The target is a cyclophilin-like fold protein from Staphylococcaceae, possibly a single domain of it.

Target sequence: MSKVTFTIDSITFSANIFDNVTSQYLLEKLPLSITMHDLNNNEKYHDFNDAFPTNMQEIKHIHKGDIMLYQDSYLVIFYKSFTTTFSYTPVGTITHPDSLDVLNSISDVDITIKSLS

Starting nanobody, numbered sequentially along the chain: QVQLQESGGGLVQAGGSLRLSCAASGRDFSKFEMGWFRQAPGKEREFVTAISWSTGDTNYADSVKGRFTISRDNAKNTAYLQMNSLKPEDTAVYYCAGHYGPLSTTESNYDYWGQGTQVTVSS

Backbone model:
Amino acid sequence: MSKVTFTIDSITFSANIFDNVTSQYLLEKLPLSITMHDLNNNEKYHDFNDAFPTNMQEIKHIHKGDIMLYQDSYLVIFYKSFTTTFSYTPVGTITHPDSLDVLNSISDVDITIKSLS
Amino acid sequence: QVQLQESGGGLVQAGGSLRLSCAASGRDFSKFEMGWFRQAPGKEREFVTAISWSTGDTNYADSVKGRFTISRDNAKNTAYLQMNSLKPEDTAVYYCAGHYGPLSTTESNYDYWGQGTQVTVSS
Repeated sequence: MSKVTFTIDSITFSANIFDNVTSQYLLEKLPLSITMHDLNNNEKYHDFNDAFPTNMQEIKHIHKGDIMLYQDSYLVIFYKSFTTTFSYTPVGTITHPDSLDVLNSISDVDITIKSLS
Repeated sequence: QVQLQESGGGLVQAGGSLRLSCAASGRDFSKFEMGWFRQAPGKEREFVTAISWSTGDTNYADSVKGRFTISRDNAKNTAYLQMNSLKPEDTAVYYCAGHYGPLSTTESNYDYWGQGTQVTVSS
């Protein structure tokens, strides 16, 4: 697994990125500065407008801190746990998800993503 | 600019069926989501169901699961809501809504709205 950081304002979150072709496509884009939008009061998403390789799976149970690709271009960070009928490609997980309560708002957030060296 | 127009509302007896249509006009409906919300008199507008144009993924409010079915015809840019086993509590103005983005159950994520069509279910 590769490690990355997500920085929002002055708060940094560490994440473990899975070893798959979808995640490698993300890692090749780093470093990134993106705006993420709120969806369903439980996740933030960004549309890359660029098709990733996918391996969609029935997840059923989303856990706070999960990082996934929805369809072929939506990077998603979940800041709440819930059940779903949707399919996603797993990308990674936030290491200490309890700190993600800062994302619990309908506001857009600007996020910087970097590889850990 | 997307415009949405509902049709098919009316009066129906409890236990009956009704089919609503929502025609979308505009361009480029890739990554478009279309859904239905409803508002009964004196109540807040609530999510009913939605469908993704590209994937066919759907979501249903618990109160309508097993009775309502959403479908789409991408060639006509139209979503359909088949409502079966209707109950008096289904009486509401039904709104078609849409947005570009992932499937959502939250009203504030929807940017485009129709004017609504009345559904009245008599006992």

Every structure and binding outcome here comes from computed models of the complex, with nothing measured.

## Positions 31 and 105

Q: Suppose the binder carries K31N+T105S, in CDR1 and CDR3. Is it predicted to bind more poorly?

A: Yes, far more poorly, with no reliable pose. In the starting design, our first incumbent, K31 forms a salt bridge with target D47 and a hydrogen bond to target S73, while T105 hydrogen-bonds to target N40. Asparagine gives up the charge and serine a methyl group; either could matter.

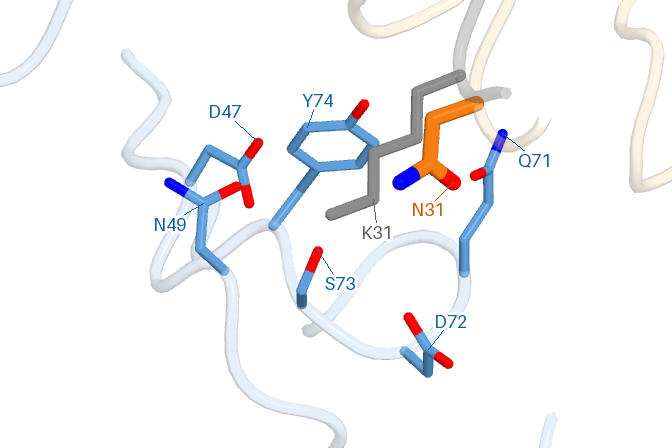
K31N near target D47, D72 and S73, with the old side chain gray, the new one orange and target residues blue. The close-ups each come from a single predicted structure, whose polar contacts are dashed; the text follows the consensus of the predictions, so the two can differ.

## Position 104

Q: Is S104Q, in CDR3, predicted to be affinity-enhancing, affinity-reducing or neutral?

A: Strongly affinity-reducing. S104 rests against target L39 and hydrogen-bonds to target N40, whereas the candidate has no dependable placement. Glutamine can also form hydrogen bonds, so its extra length is the likelier problem.

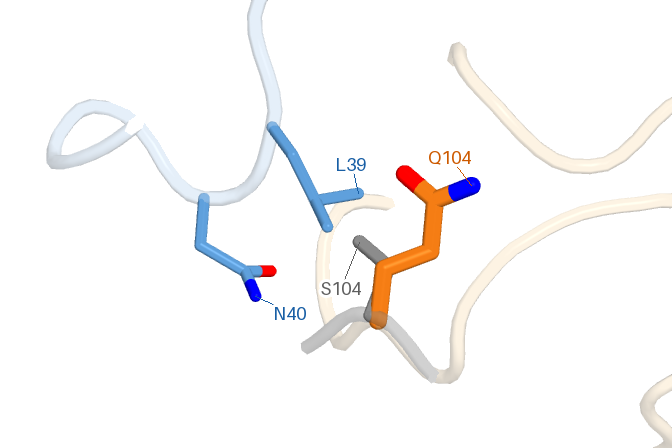
S104Q beside target L39 and N40.

## Position 106

Q: Is T106V, in CDR3, likely to strengthen binding?

A: No, it is predicted to be neutral, so the incumbent stays. Threonine only grazes target N40 and N41. Valine, similar in shape but nonpolar, sits more snugly against them, and binder K31 gains a hydrogen bond to target N49. These additions bring no evident benefit.

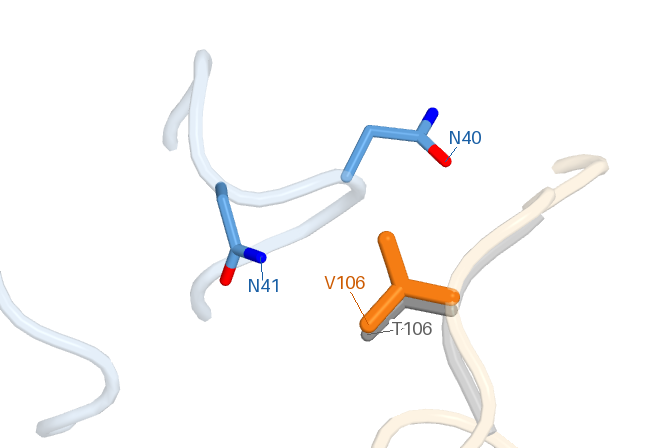
T106V beside target N40 and N41.

## Positions 99 and 106

Q: Suppose CDR3 carries H99F+T106I. Do we expect a poorer binder?

A: No, a better one is predicted, and it becomes the incumbent. Binder I106 now leans on target L39, a plausible hydrophobic gain, while position 99 merely shifts from brushing target L39 to brushing target Y45. Neither change can be credited alone.

Elsewhere, binder K31 switches its salt bridge from target D47 to D72. Target N40 gains a hydrogen bond from binder N59 and loses the one from S104, and binder N109 leaves target L39.

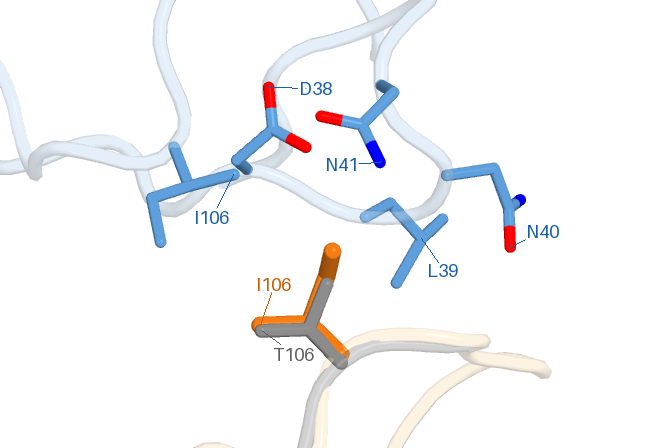
T106I near target L39, N40 and N41, with the old binder laid onto the new pose.

## Positions 101 and 104

Q: How should we classify the predicted effect on affinity of G101V+S104H, both in CDR3?

A: Strongly affinity-reducing, and no credible pose emerges. In the incumbent, G101 skims target Y74, and S104 lies against target L39, hydrogen-bonding to its backbone. Both changes add bulk, and valine also restricts the loop's flexibility, so either may disrupt the fit.

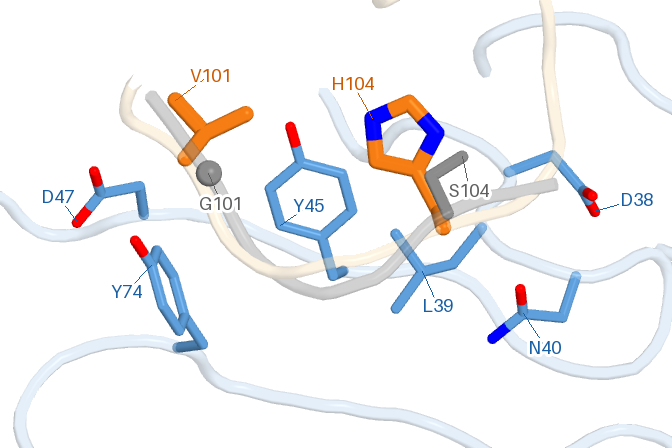
G101V+S104H near target L39, N40 and Y74, with the variant laid onto the earlier design's pose.

## Positions 33 and 106

Q: Is E33Y+I106Y, in CDR1 and CDR3, likely to strengthen binding?

A: No, it probably weakens it greatly, leaving the predicted pose uncertain. Binder E33 only just reaches target Q71, and binder I106 sits on target L39. An aromatic ring may be too large at either site.

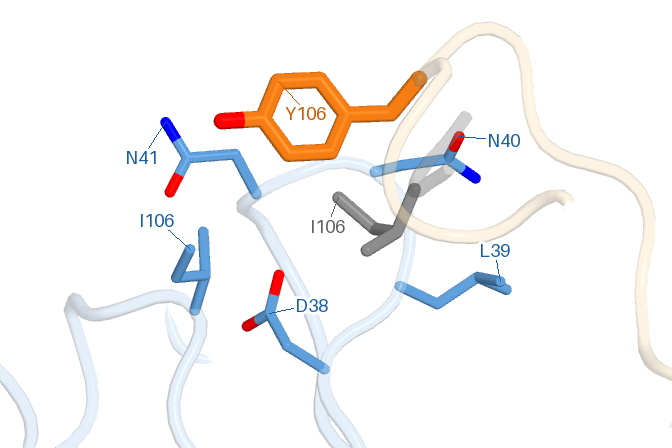
I106Y near target D38, L39 and N40.

## Position 104

Q: Suppose S104E is present in CDR3. Does predicted binding get poorer?

A: Yes, much poorer, with no trustworthy pose. Glutamate is longer than serine and cannot donate a hydrogen bond to the backbone of target L39. Nearby target D38 and E43 might repel it, but uncharged glutamine also fares badly, which points to size.

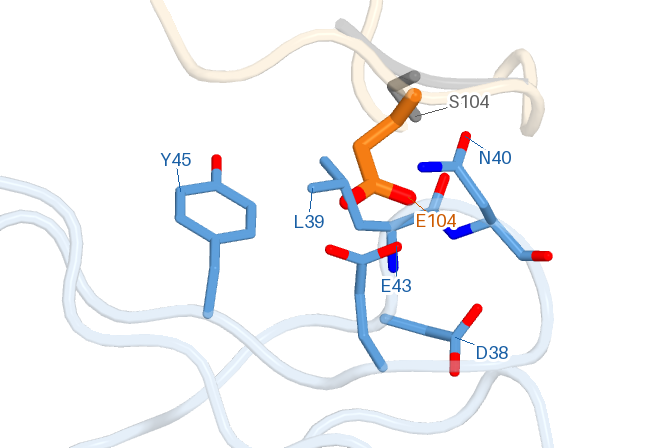
S104E near target D38, L39 and E43, with the variant laid onto the earlier design's pose.

## Position 103

Q: Is L103I, in CDR3, predicted to enhance affinity, reduce it or leave it alone?

A: To enhance it, and this candidate takes over as incumbent. Both side chains nestle against target F86. Binder S54 gains a hydrogen bond to target Q71, while binder N59 loses its bond to target N40. Isoleucine's earlier branching may seat the loop better, though the contacts do not settle the reason.

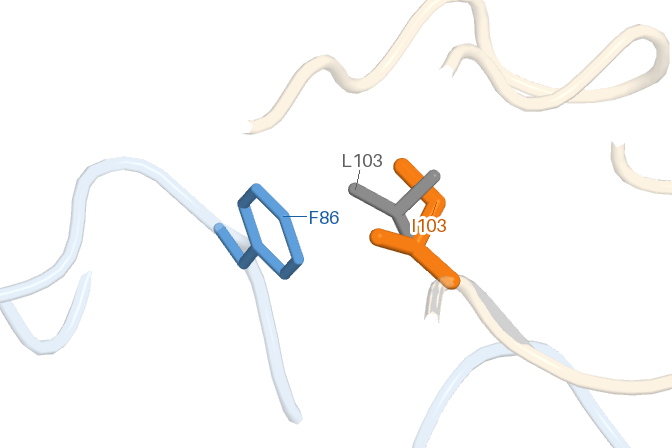
L103I beside target F86.

## Position 103, continued

Q: Is I103V, at the same CDR3 site, likely to strengthen binding?

A: No, it probably weakens it, so I103 stays. Valine loses target F86, and its backbone hydrogen-bonds to target N40 instead. Binder S104 also bonds to that asparagine, F99 replaces binder I106 against target L39, and K31 returns from target D72 to D47. Valine branches like isoleucine but seems too short to reach the ring.

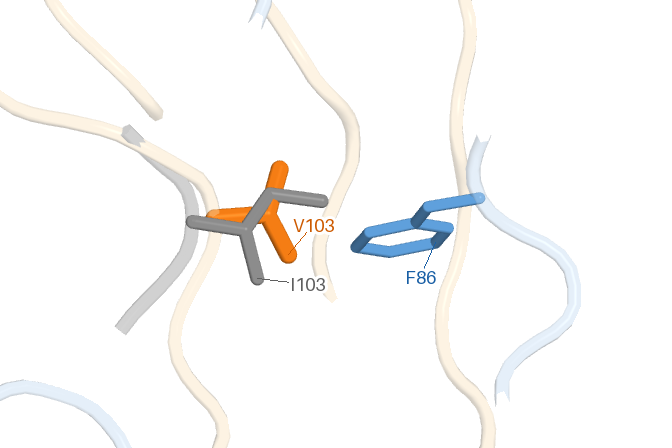
I103V beside target F86.

## Positions 55 and 102

Q: Suppose we make T55I+P102F, in CDR2 and CDR3. Is the modelled binder poorer?

A: Yes, far poorer, and it cannot be placed reliably. Binder T55 rests on target Q71, and P102 tucks among target L39, Y45, Y70 and Y74. Phenylalanine may overfill that hydrophobic pocket, although isoleucine beside a polar glutamine could also contribute.

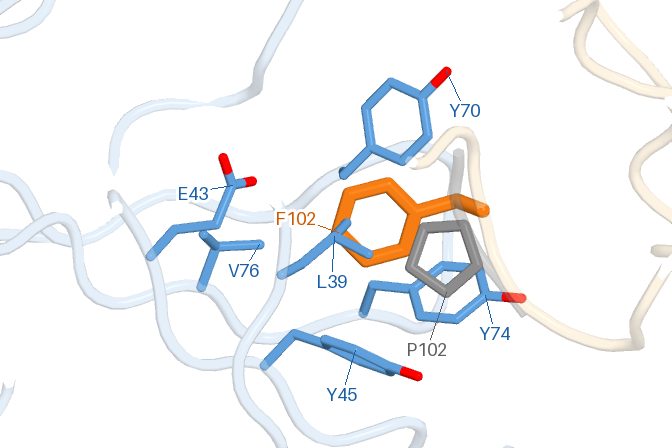
P102F among target L39, Y45, Y70 and Y74.

## Position 109

Q: Where does N109Y, in CDR3, fall in predicted affinity: enhancing, reducing or neutral?

A: Strongly reducing, with no convincing pose. Binder N109 hydrogen-bonds to the backbone of target D38. Tyrosine's hydroxyl lies much farther out, so it probably cannot keep that bond, and its ring may crowd the site.

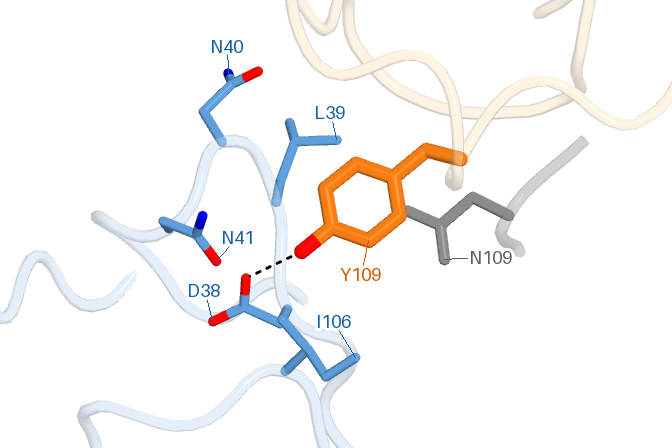
N109Y near target D38, L39 and N40.

## Positions 33 and 55

Q: Is E33A+T55N, in CDR1 and CDR2, likely to strengthen binding?

A: Yes, the prediction improves, giving a new incumbent. Position 55 trades its contact with target Q71 for a hydrogen bond to target Y70. Position 33 gives up its faint touch on target Q71 and has no steady partner. Binder K31 moves from target D72 to D47 and settles against target Y74.

The new bond may help, as may removing a negative charge facing an acidic surface; this pair cannot tell us which.

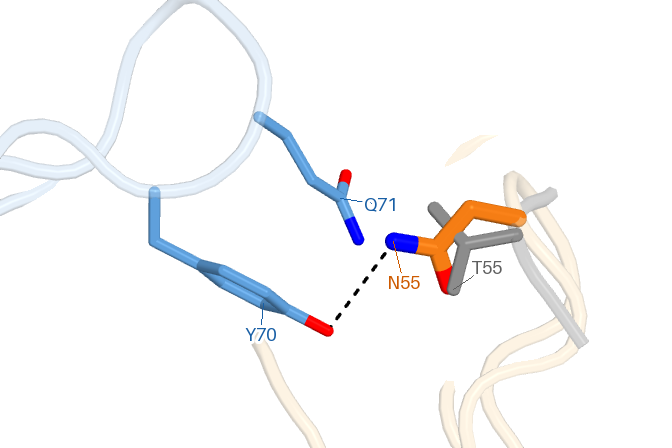
T55N beside target Y70 and Q71.

## Position 103 again

Q: Suppose CDR3 carries I103W. Should we expect poorer binding?

A: Yes, much poorer in the model, which finds no secure pose. Tryptophan might in principle stack on target F86, but it appears too bulky for the space isoleucine fills. With valine apparently too short, the site seems to prefer a medium-sized aliphatic side chain.

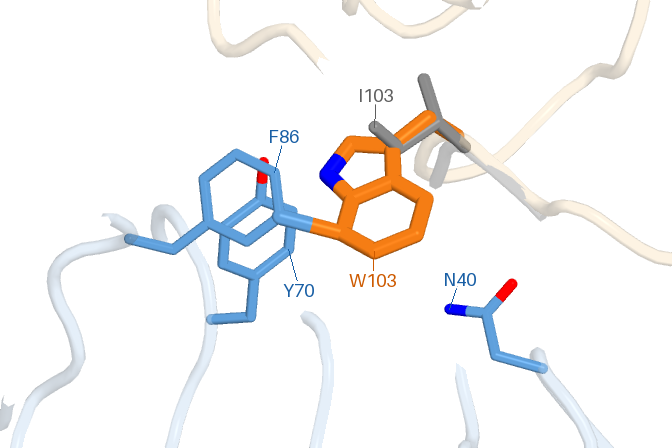
I103W near target N40, Y70 and F86.

## Position 105

Q: Classify the predicted effect of T105V, in CDR3: affinity-enhancing, affinity-reducing or neutral?

A: Affinity-enhancing, and it becomes the incumbent. Like threonine, valine lies against target N40 and hydrogen-bonds to it through the binder's backbone. It adds a backbone-to-backbone bond with target L39. Binder S104 also regains its bond to that leucine's backbone, and binder I106 meets the target's own I106. The hydroxyl thus looks dispensable, and a nonpolar branched side chain may seat this stretch more closely.

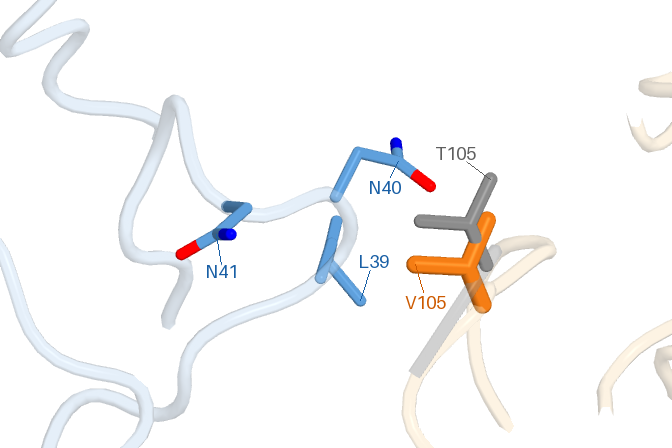
T105V beside target L39, N40 and N41.

## Position 58

Q: Is T58N, in CDR2, likely to strengthen binding?

A: No, it is predicted to be neutral and is not carried forward. Both residues make only glancing contact with target F86, so this polar swap probably matters little to the interface.

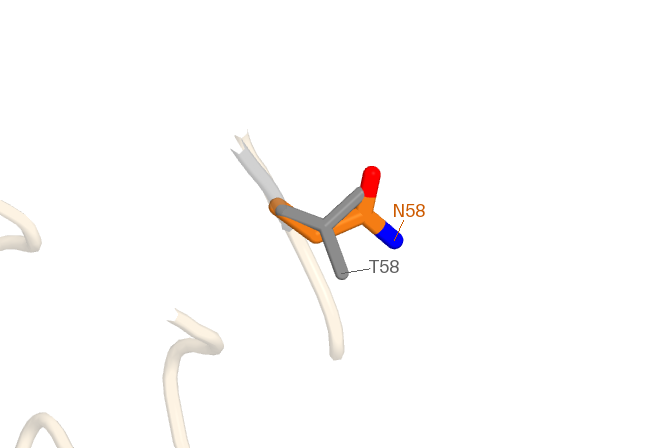
T58N, with no target residue close enough to be drawn.

## Positions 57 and 104

Q: Suppose D57T+S104I is present, in CDR2 and CDR3. Is a poorer binder predicted?

A: Yes, a far poorer one, lacking a reliable pose. Binder D57 hydrogen-bonds to target Y70 and lies against target F86, which threonine may not reproduce. Isoleucine adds bulk at 104 and removes the hydroxyl available to target L39's backbone. That fits the other replacements of S104, but D57T may share the blame.

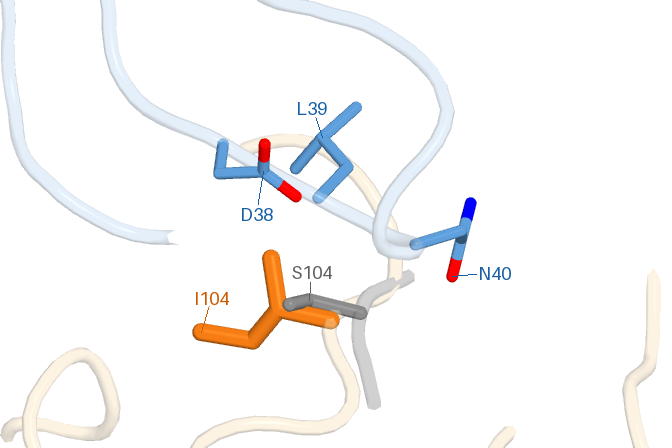
S104I near target D38, L39 and N40, with the variant laid onto the earlier design's pose.

## What the target wants

The best design carries E33A+T55N+H99F+L103I+T105V+T106I. Its modelled interface is confident, and it is predicted to bind far better than the starting nanobody.

Final sequence: QVQLQESGGGLVQAGGSLRLSCAASGRDFSKFAMGWFRQAPGKEREFVTAISWSNGDTNYADSVKGRFTISRDNAKNTAYLQMNSLKPEDTAVYYCAGFYGPISVIESNYDYWGQGTQVTVSS

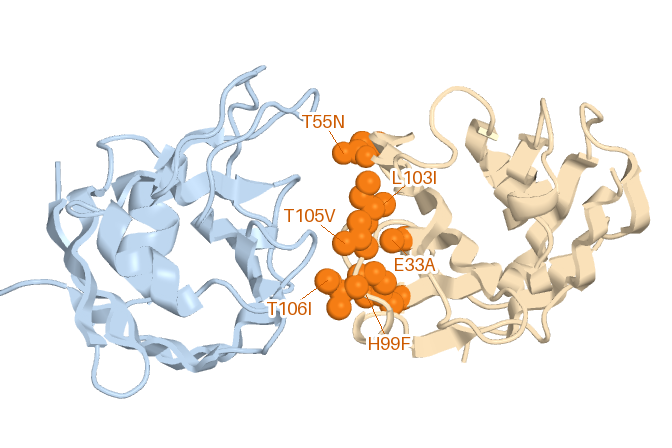
The final complex, with the target pale blue, the binder pale orange and side chains that differ from the start as orange spheres.

The predictions favor a compact, largely hydrophobic CDR3. Binder P102 fills the pocket of target L39, Y45, Y70 and Y74, and I103 supplies a medium-sized aliphatic group for target F86. A small S104 and a branched, nonpolar V105 bond to target L39's backbone, with V105 also holding target N40. Binder I106 covers target D38, L39 and I106, while N109 offers a short amide to target D38's backbone.

Around this core, the models favor polar partners. Binder K31 brings positive charge to target D47 and D72 and bonds to target S73. Binder S52 and S54 hydrogen-bond to target Q71, and N55 and D57 to target Y70, with D57 also resting on target F86.

The predictions argue against longer side chains at binder position 104, valine or tryptophan at 103, and tyrosine at 109. Added bulk at 33, 101, 102 or 106 and replacement of K31 or D57 are also suspect, though the unfavorable evidence comes only from paired changes.